# Tuning an antibody against an Spx/MgsR family regulator

The surface covered by this antibody was a mostly helical patch, where acidic side chains lay beside hydrophobic ones, with a loop and some strand residues nearby. It belonged to an Spx/MgsR family RNA polymerase-binding regulatory protein from the Bacteroidota/Chlorobiota group.

Target sequence: MLLVIGIKNCNTIQKTLKWLDEKGVEYDFRDVKKDPLSDEELHDIVSKLSLETVINKRGTKWRSLDVADKNLNDQELFDLLADNQTMIKRPVIYRDEAVLIGFDEEAFTAFLELD

Starting antibody Fv: VH: EVQLQQSGAELVKPGASVKLSCTASGFTLTDYIIHWVKQRPEQGLEWIGRIILLYNIIKYDPKFQGKATITADTSSNTAYLQLSSLTSEDTAVYYCARWGWSNYWGQGTTLTVSS VL: DIVLTQSQKFMSTSVGDRVSVTCKASQNVYSAVAWYQQKPGQSPKALIYSASNRASGVPDRFTGSGSGTDFTLTISNVQSEDLAEYFCQQMASGVATFGGGTKLEIK

Structure prediction before any mutation:
């Protein structure tokens, strides 16, 4: 069973779910706006992918925080991400303990072991 | 097999310090958050704090600020809890734990503070 | 501090029964609740994580439900080995707290 993590009303998430539906892949969806990740769940993602990979610095939330010039260290970035989870790049997809981030059909095919 | 192996029972005098250990096997400490919990008869479970070793983030319950020091050593895959200025109120069983998608507790270390 | 209240300190039941242990949080903790079983002389054992997910090796007669502030651990078809104390735990915002516990006695 796959777990897809993101924001329900996000275009990238809707595209991801449509792709999975068309491939007949079963999944659960976790909307972080309604059910934020715990520190443990976020830590698992960032330990596997890195903070740089996980943080979406191109979105409205990052800009509204006005932190680009503050040279935040990893501890500060982790705490910021935990408190502002709309900044997590999406989708995040779990298959068992393995995790993939971002929409990429070729990567999805390999990750899900499809033809 | 995932295990958290804790150090043996301690009998110490008031005013001393003690350092308790928690060695992980079956996983790498930097991949998980390690928590410490105090349990006294009739008082239940009290969270002491936790360490996110990957980013060197340590958080304590305010009641344990100044009493407890949480550290870790990646080379030995071991987390530590140091307790200072011991009093009879520190007599308890101390657990380390890994929580999240899977939950594991160490076997506990009994600390007795007695004159 | 987030306070977790387990209103029943003791519960008594019989083998085959269905019991529910409740836990109320003083503020929204989303689904960041776990349930633990502690038998005399043992360390706590995780039953449920994230409010409703059964931990590995836990019998399916243990189920968790709830979100926000109200959480329930349900034990269906109670067995004699379920004699234990049951604790809820929350971990919202990177801080953990525990309920006061509910001791389940089996007749």

All structures and binding effects here were predicted by computation, and none was measured in an experiment. Antibody residues carry H: for the heavy chain or L: for the light chain and are numbered sequentially along each, while residues without a prefix are the target's. Each mutant was built on, and compared with, the best design up to that point, called the working design.

Mutant 1. L:S31D put an aspartate in CDR-L1, where serine had only grazed D35. The binder bearing it was predicted to stick less well than the working design, so serine stayed. The new carboxylate sat close to that of D35, and repulsion between them was the likely cost.

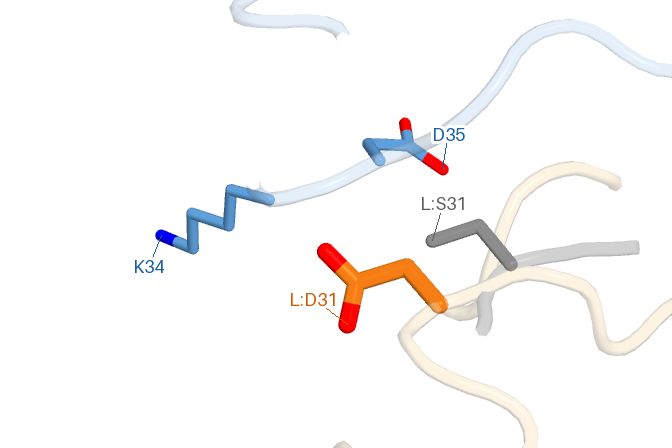
L:S31D near K34 and D35, with the old side chain in gray, the new one in orange and target residues in blue. Throughout, dashed lines are the polar contacts of just the one model drawn; the text goes by what most predictions agree on, which may be fewer bonds.

Mutant 2. H:D31Y replaced a CDR-H1 aspartate whose backbone hydrogen-bonded to H43. The computed effect on binding was unfavorable, and the mutation was dropped. Tyrosine hardly met H43, although H:Y55 now leaned on that histidine. The bulky ring may have disturbed the backbone placement needed for the hydrogen bond.

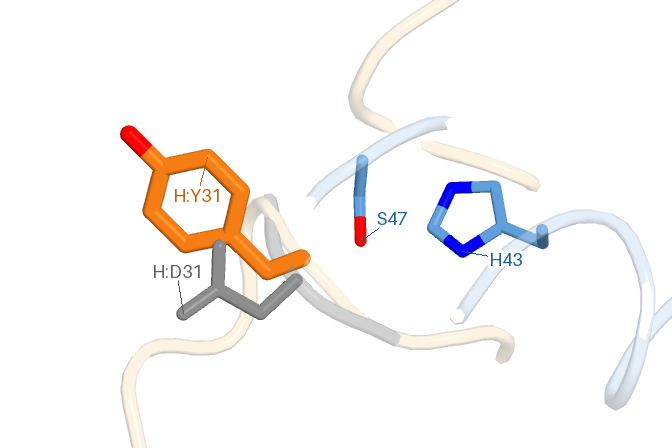
H:D31Y beside target residues H43 and S47.

Mutant 3. L:M91Q swapped a CDR-L3 methionine, in faint contact with E40, for glutamine. So mutated, the antibody was expected to bind more strongly, and it became the working design. Glutamine hydrogen-bonded to E40. Its amide has about the reach of methionine but can donate to a carboxylate, which probably explained the gain.

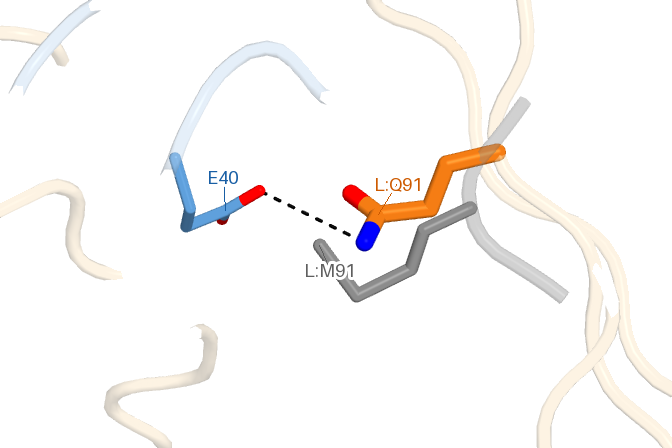
L:M91Q beside target residue E40.

Mutant 4. H:Y55F removed the hydroxyl from a CDR-H2 tyrosine that lay against V46, L51, D74 and F78 and made a backbone hydrogen bond to Q75. The modelled grip loosened, and tyrosine was retained. Phenylalanine kept those neighbors but touched Q75 without the bond, while H:I52 and H:I57 came away from F78. The hydroxyl may have helped to seat the whole loop.

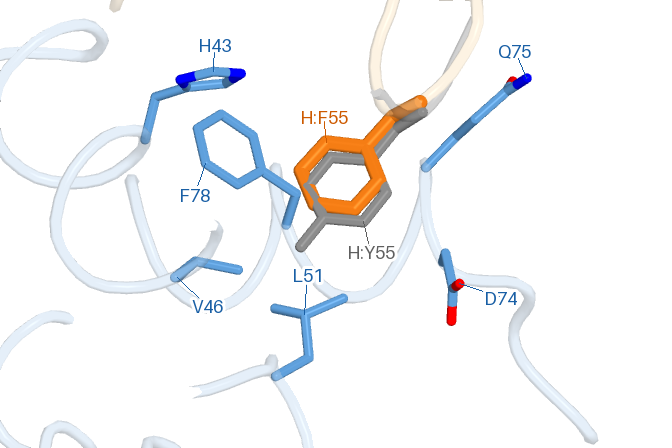
H:Y55F among target residues V46, L51, D74, Q75 and F78.

Mutant 5. H:Y55F, at the same tyrosine, was paired with L:G94K, at a CDR-L3 glycine that just brushed D39. With both in place, the target was predicted to be engaged about as well as by the working design, and neither was adopted. Phenylalanine again lacked the bond to Q75, while lysine formed a salt bridge with D83. Since H:Y55F alone had been unfavorable, the lysine seemed to offset it.

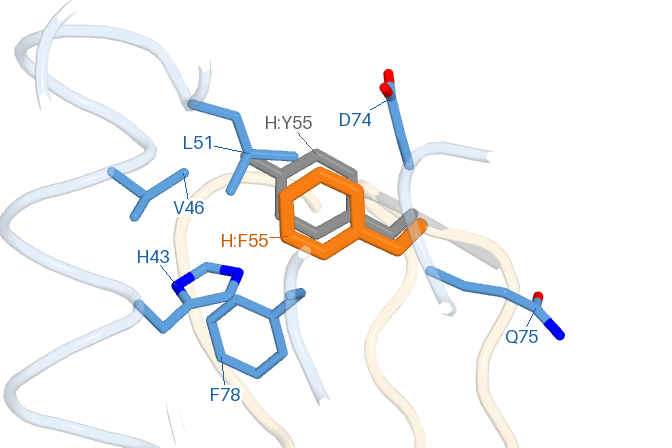
H:Y55F in the double mutant, with target residues V46, L51, D74, Q75 and F78.

Mutant 6. H:I57T placed a smaller, polar residue in CDR-H2, where isoleucine rested on Q75 and F78. This binder was computed to stick about as well as the working design, which stayed unchanged. Threonine touched Q75 and hydrogen-bonded to it, but the antibody shifted, losing the H:R50 salt bridge to D39 and the packing of H:I52 against F78 and H:Y55 against V46. Gains and losses apparently cancelled.

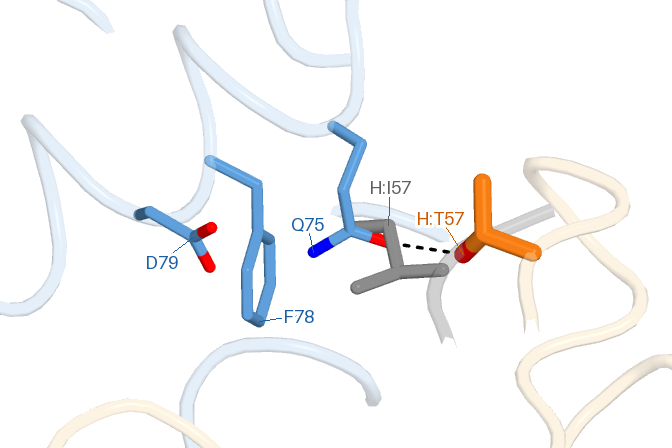
H:I57T near target residues Q75, F78 and D79.

Mutant 7. H:W99R exchanged a CDR-H3 tryptophan lying against E40 for arginine. The predicted effect on binding was strongly unfavorable, and the mutation was discarded. The antibody could not be placed reliably on the target, so there were no new contacts to interpret. Perhaps the ring gave the loop support that a flexible side chain could not, even with a charge opposite to that of E40.

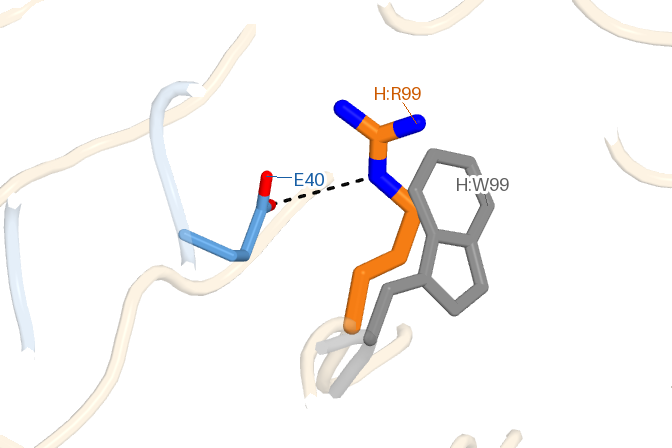
H:W99R with target residue E40.

Mutant 8. L:Y30F took the hydroxyl off a CDR-L1 tyrosine that sat against P36. The modelled grip neither tightened nor loosened appreciably, so tyrosine remained. Phenylalanine still met P36 and also reached K34, suggesting that the ring did most of the work here.

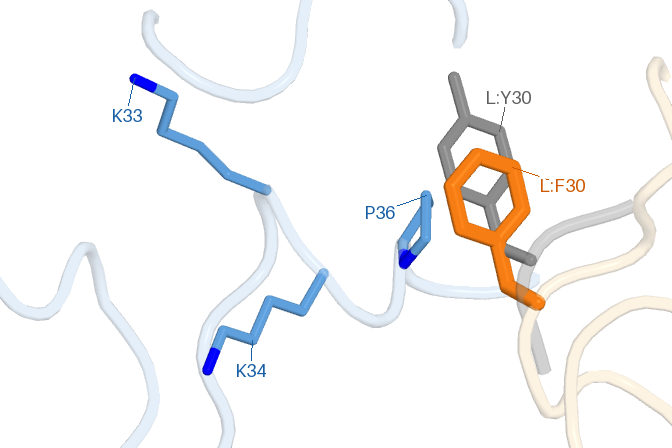
L:Y30F near target residues K33, K34 and P36.

Mutant 9. H:Y55R put arginine in place of the CDR-H2 tyrosine nestled among V46, L51, D74, Q75 and F78. With it in place, predicted engagement was far worse than for the working design, and it was set aside. No trustworthy bound arrangement emerged. A charged group probably suited this largely hydrophobic patch poorly, despite the nearby D74.

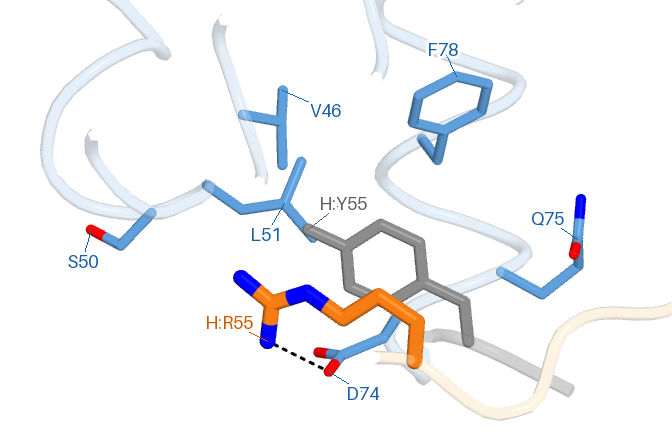
H:Y55R with target residues V46, S50, L51, D74, Q75 and F78.

Mutant 10. H:I33V trimmed a carbon from the CDR-H1 isoleucine that spanned D39, E40 and H43. The trimmed antibody was expected to bind less strongly and was not kept. Valine held on to E40 and H43 but lost D39, while H:I52 moved against H43. The shorter side chain likely underfilled the space.

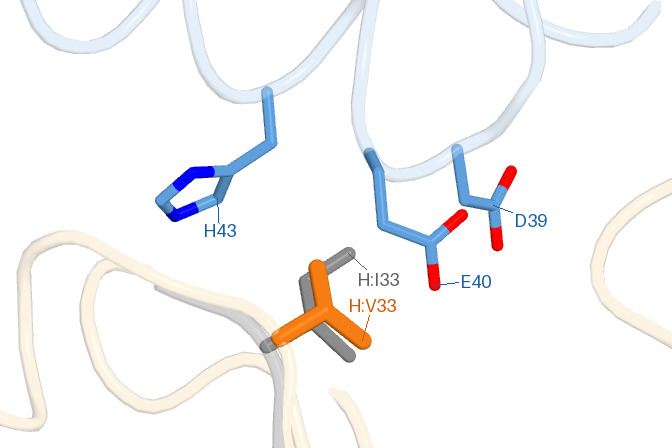
H:I33V beside target residues D39, E40 and H43.

Mutant 11. H:H35N changed a CDR-H1 histidine hydrogen-bonded to E40, and L:G94K changed the CDR-L3 glycine at the edge of D39. The binder bearing both was predicted to stick better, and it became the working design. Asparagine kept the bond to E40, while lysine found no lasting partner. In CDR-H3, H:W101 gained packing against I5 and D44 and a hydrogen bond to Y94. Meanwhile H:I52 and H:I57 lost their packing against F78, and L:Q91 its bond to E40. Better seating of H:W101 may have outweighed the losses, but neither mutation could be credited alone.

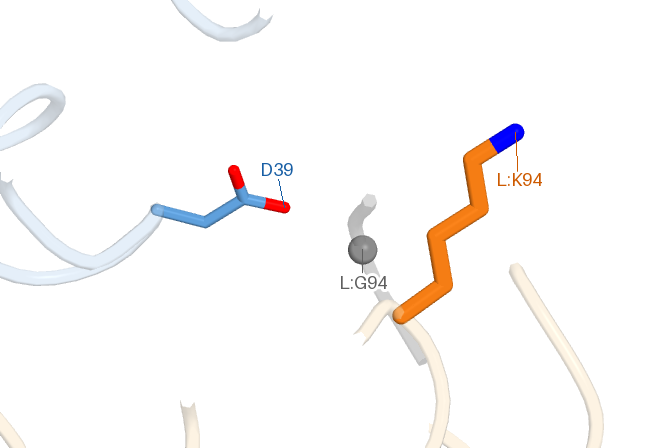
L:G94K in the double mutant, with target residue D39.

Mutant 12. H:I33N introduced an amide where the CDR-H1 isoleucine lay across D39, E40 and H43. The computed effect was very unfavorable for binding, and isoleucine stayed. Asparagine touched and hydrogen-bonded to both E40 and H43, and H:W101 gained a bond to the backbone of E41. Like valine, however, asparagine lost D39, and its new bonds may not have repaid the cost of taking an amide out of water.

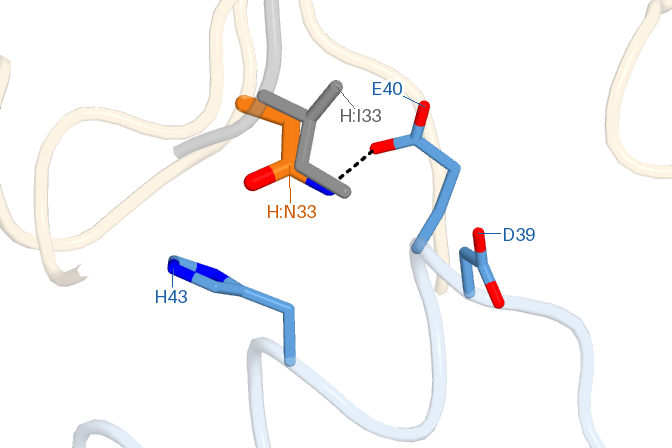
H:I33N beside target residues D39, E40 and H43.

Mutant 13. H:N56D added a negative charge at a CDR-H2 asparagine whose backbone bonded to Q75. The antibody was expected to bind about as strongly as before, and the mutation was not carried forward. Aspartate made no persistent contact with the target, which suggested that the old bond contributed little.

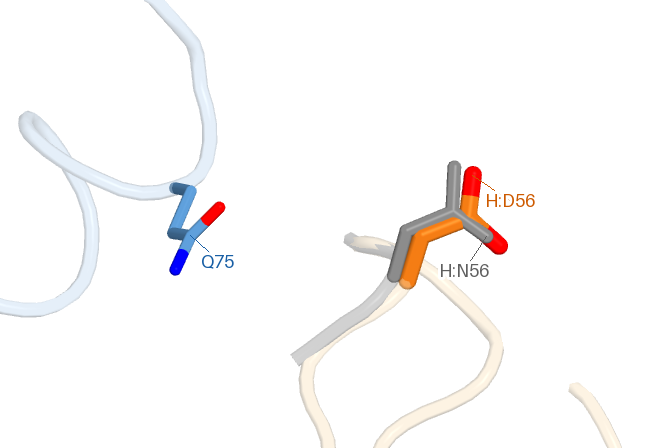
H:N56D with target residue Q75.

Mutant 14. H:I52F enlarged a CDR-H2 isoleucine that by then only skimmed H43 and F78. The modelled grip loosened, leaving the working design as it was. Phenylalanine pressed against D39, H43 and F78. Elsewhere the H:D31 backbone bonded to S47, H:Y32 met D44 and H:R98 formed a salt bridge with E97, but H:W99 left E40 and H:W101 lost its bond to Y94. Those CDR-H3 contacts may have mattered more than the additions.

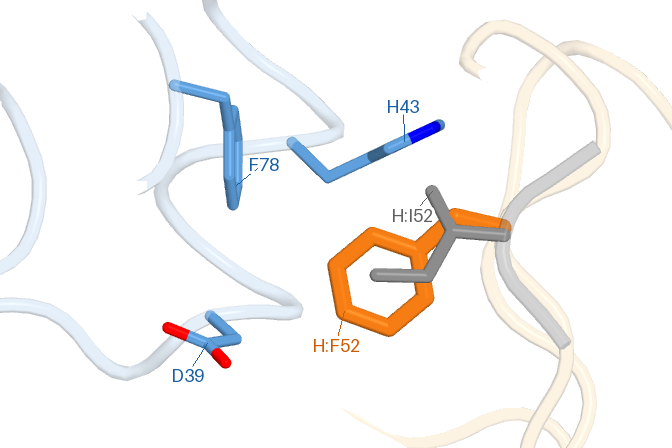
H:I52F among target residues D39, H43 and F78.

Mutant 15. H:G100D gave a side chain to a CDR-H3 glycine in marginal contact with E40. With it in place, the target was predicted to be engaged far less well, so glycine was kept. Aspartate had no stable target contact, though H:W101 gained a hydrogen bond to D44. The contacts did not explain so large a loss, which might have reflected loop strain or extra negative charge near an acidic surface.

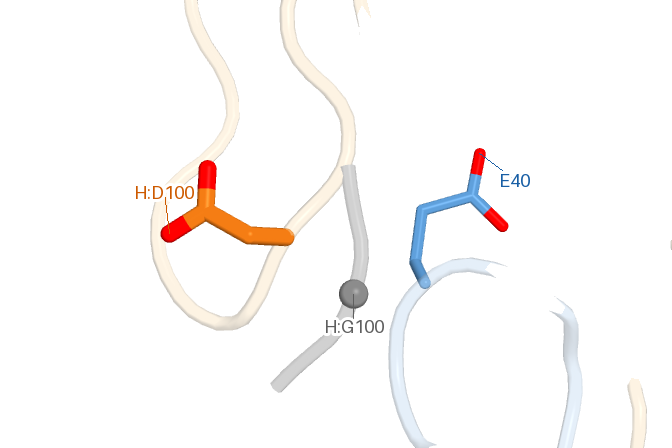
H:G100D with target residue E40.

Mutant 16. H:I57T was tried again in CDR-H2, where isoleucine now rested on Q75 alone. The binder bearing it was predicted to stick better than the working design, and the mutation was kept. Threonine stayed against Q75 and added a hydrogen bond to it. The H:D31 backbone bonded to S47 and H:W101 to the backbone of E41, while H:N35 and H:W99 lost their contacts with E40, and H:Y55 left V46. Unlike in mutant 6, position 57 had no F78 packing to give up, which may be why the same mutation fared differently.

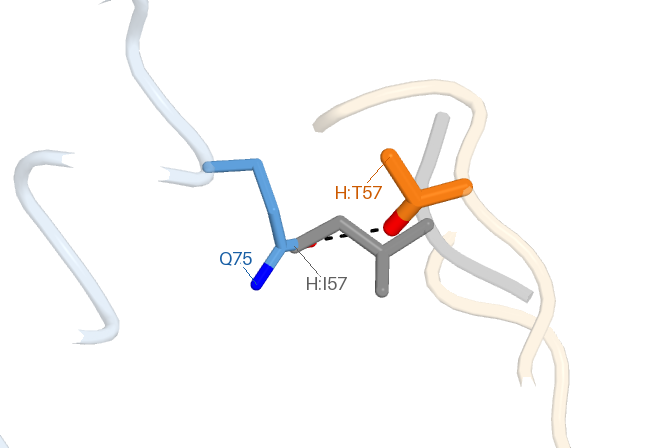
H:I57T beside target residue Q75.

The best design overall was mutant 16, which carried H:H35N, H:I57T, L:M91Q and L:G94K. It was predicted to bind far better than the starting antibody, with a confidently modelled interface.

Final antibody Fv: VH: EVQLQQSGAELVKPGASVKLSCTASGFTLTDYIINWVKQRPEQGLEWIGRIILLYNTIKYDPKFQGKATITADTSSNTAYLQLSSLTSEDTAVYYCARWGWSNYWGQGTTLTVSS VL: DIVLTQSQKFMSTSVGDRVSVTCKASQNVYSAVAWYQQKPGQSPKALIYSASNRASGVPDRFTGSGSGTDFTLTISNVQSEDLAEYFCQQQASKVATFGGGTKLEIK

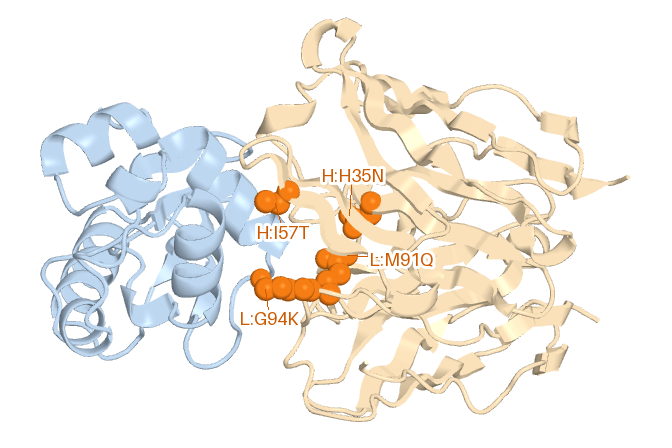
The whole final complex, with the target in pale blue, the binder in pale orange and side chains that differ from the start as orange spheres.

Taken together, the predictions favored a heavy-chain core of hydrophobic and aromatic side chains. They preferred isoleucine at H:33, across D39, E40 and H43, and tyrosine at H:55, against L51, D74, Q75 and F78. H:W101 lay among L3, I5, L37, E41, D44 and Y94, and H:L54 against H43 and S47, though neither was tested by mutation.

Around that core, they favored hydrogen-bonding groups and positive charge. In the final model H:T57 bonded to Q75, L:S31 to D35, and the H:D31 backbone to H43 and S47. H:R50 formed a salt bridge with D39, as did L:K94 with D39 and D79. Glutamine was preferred to methionine at L:91, although its bond to E40 did not last. H:N35 and L:K94 were favored as a pair, and H:T57 only once they were present. At L:30, either aromatic ring served against P36.

The predictions argued against new acids at L:31 or H:100, arginine in place of H:Y55 or H:W99, phenylalanine alone at H:55, a smaller or polar residue at H:33, and bulky rings at H:31 or H:52. Extra contacts did not by themselves improve predicted binding, especially when they came at the expense of the core.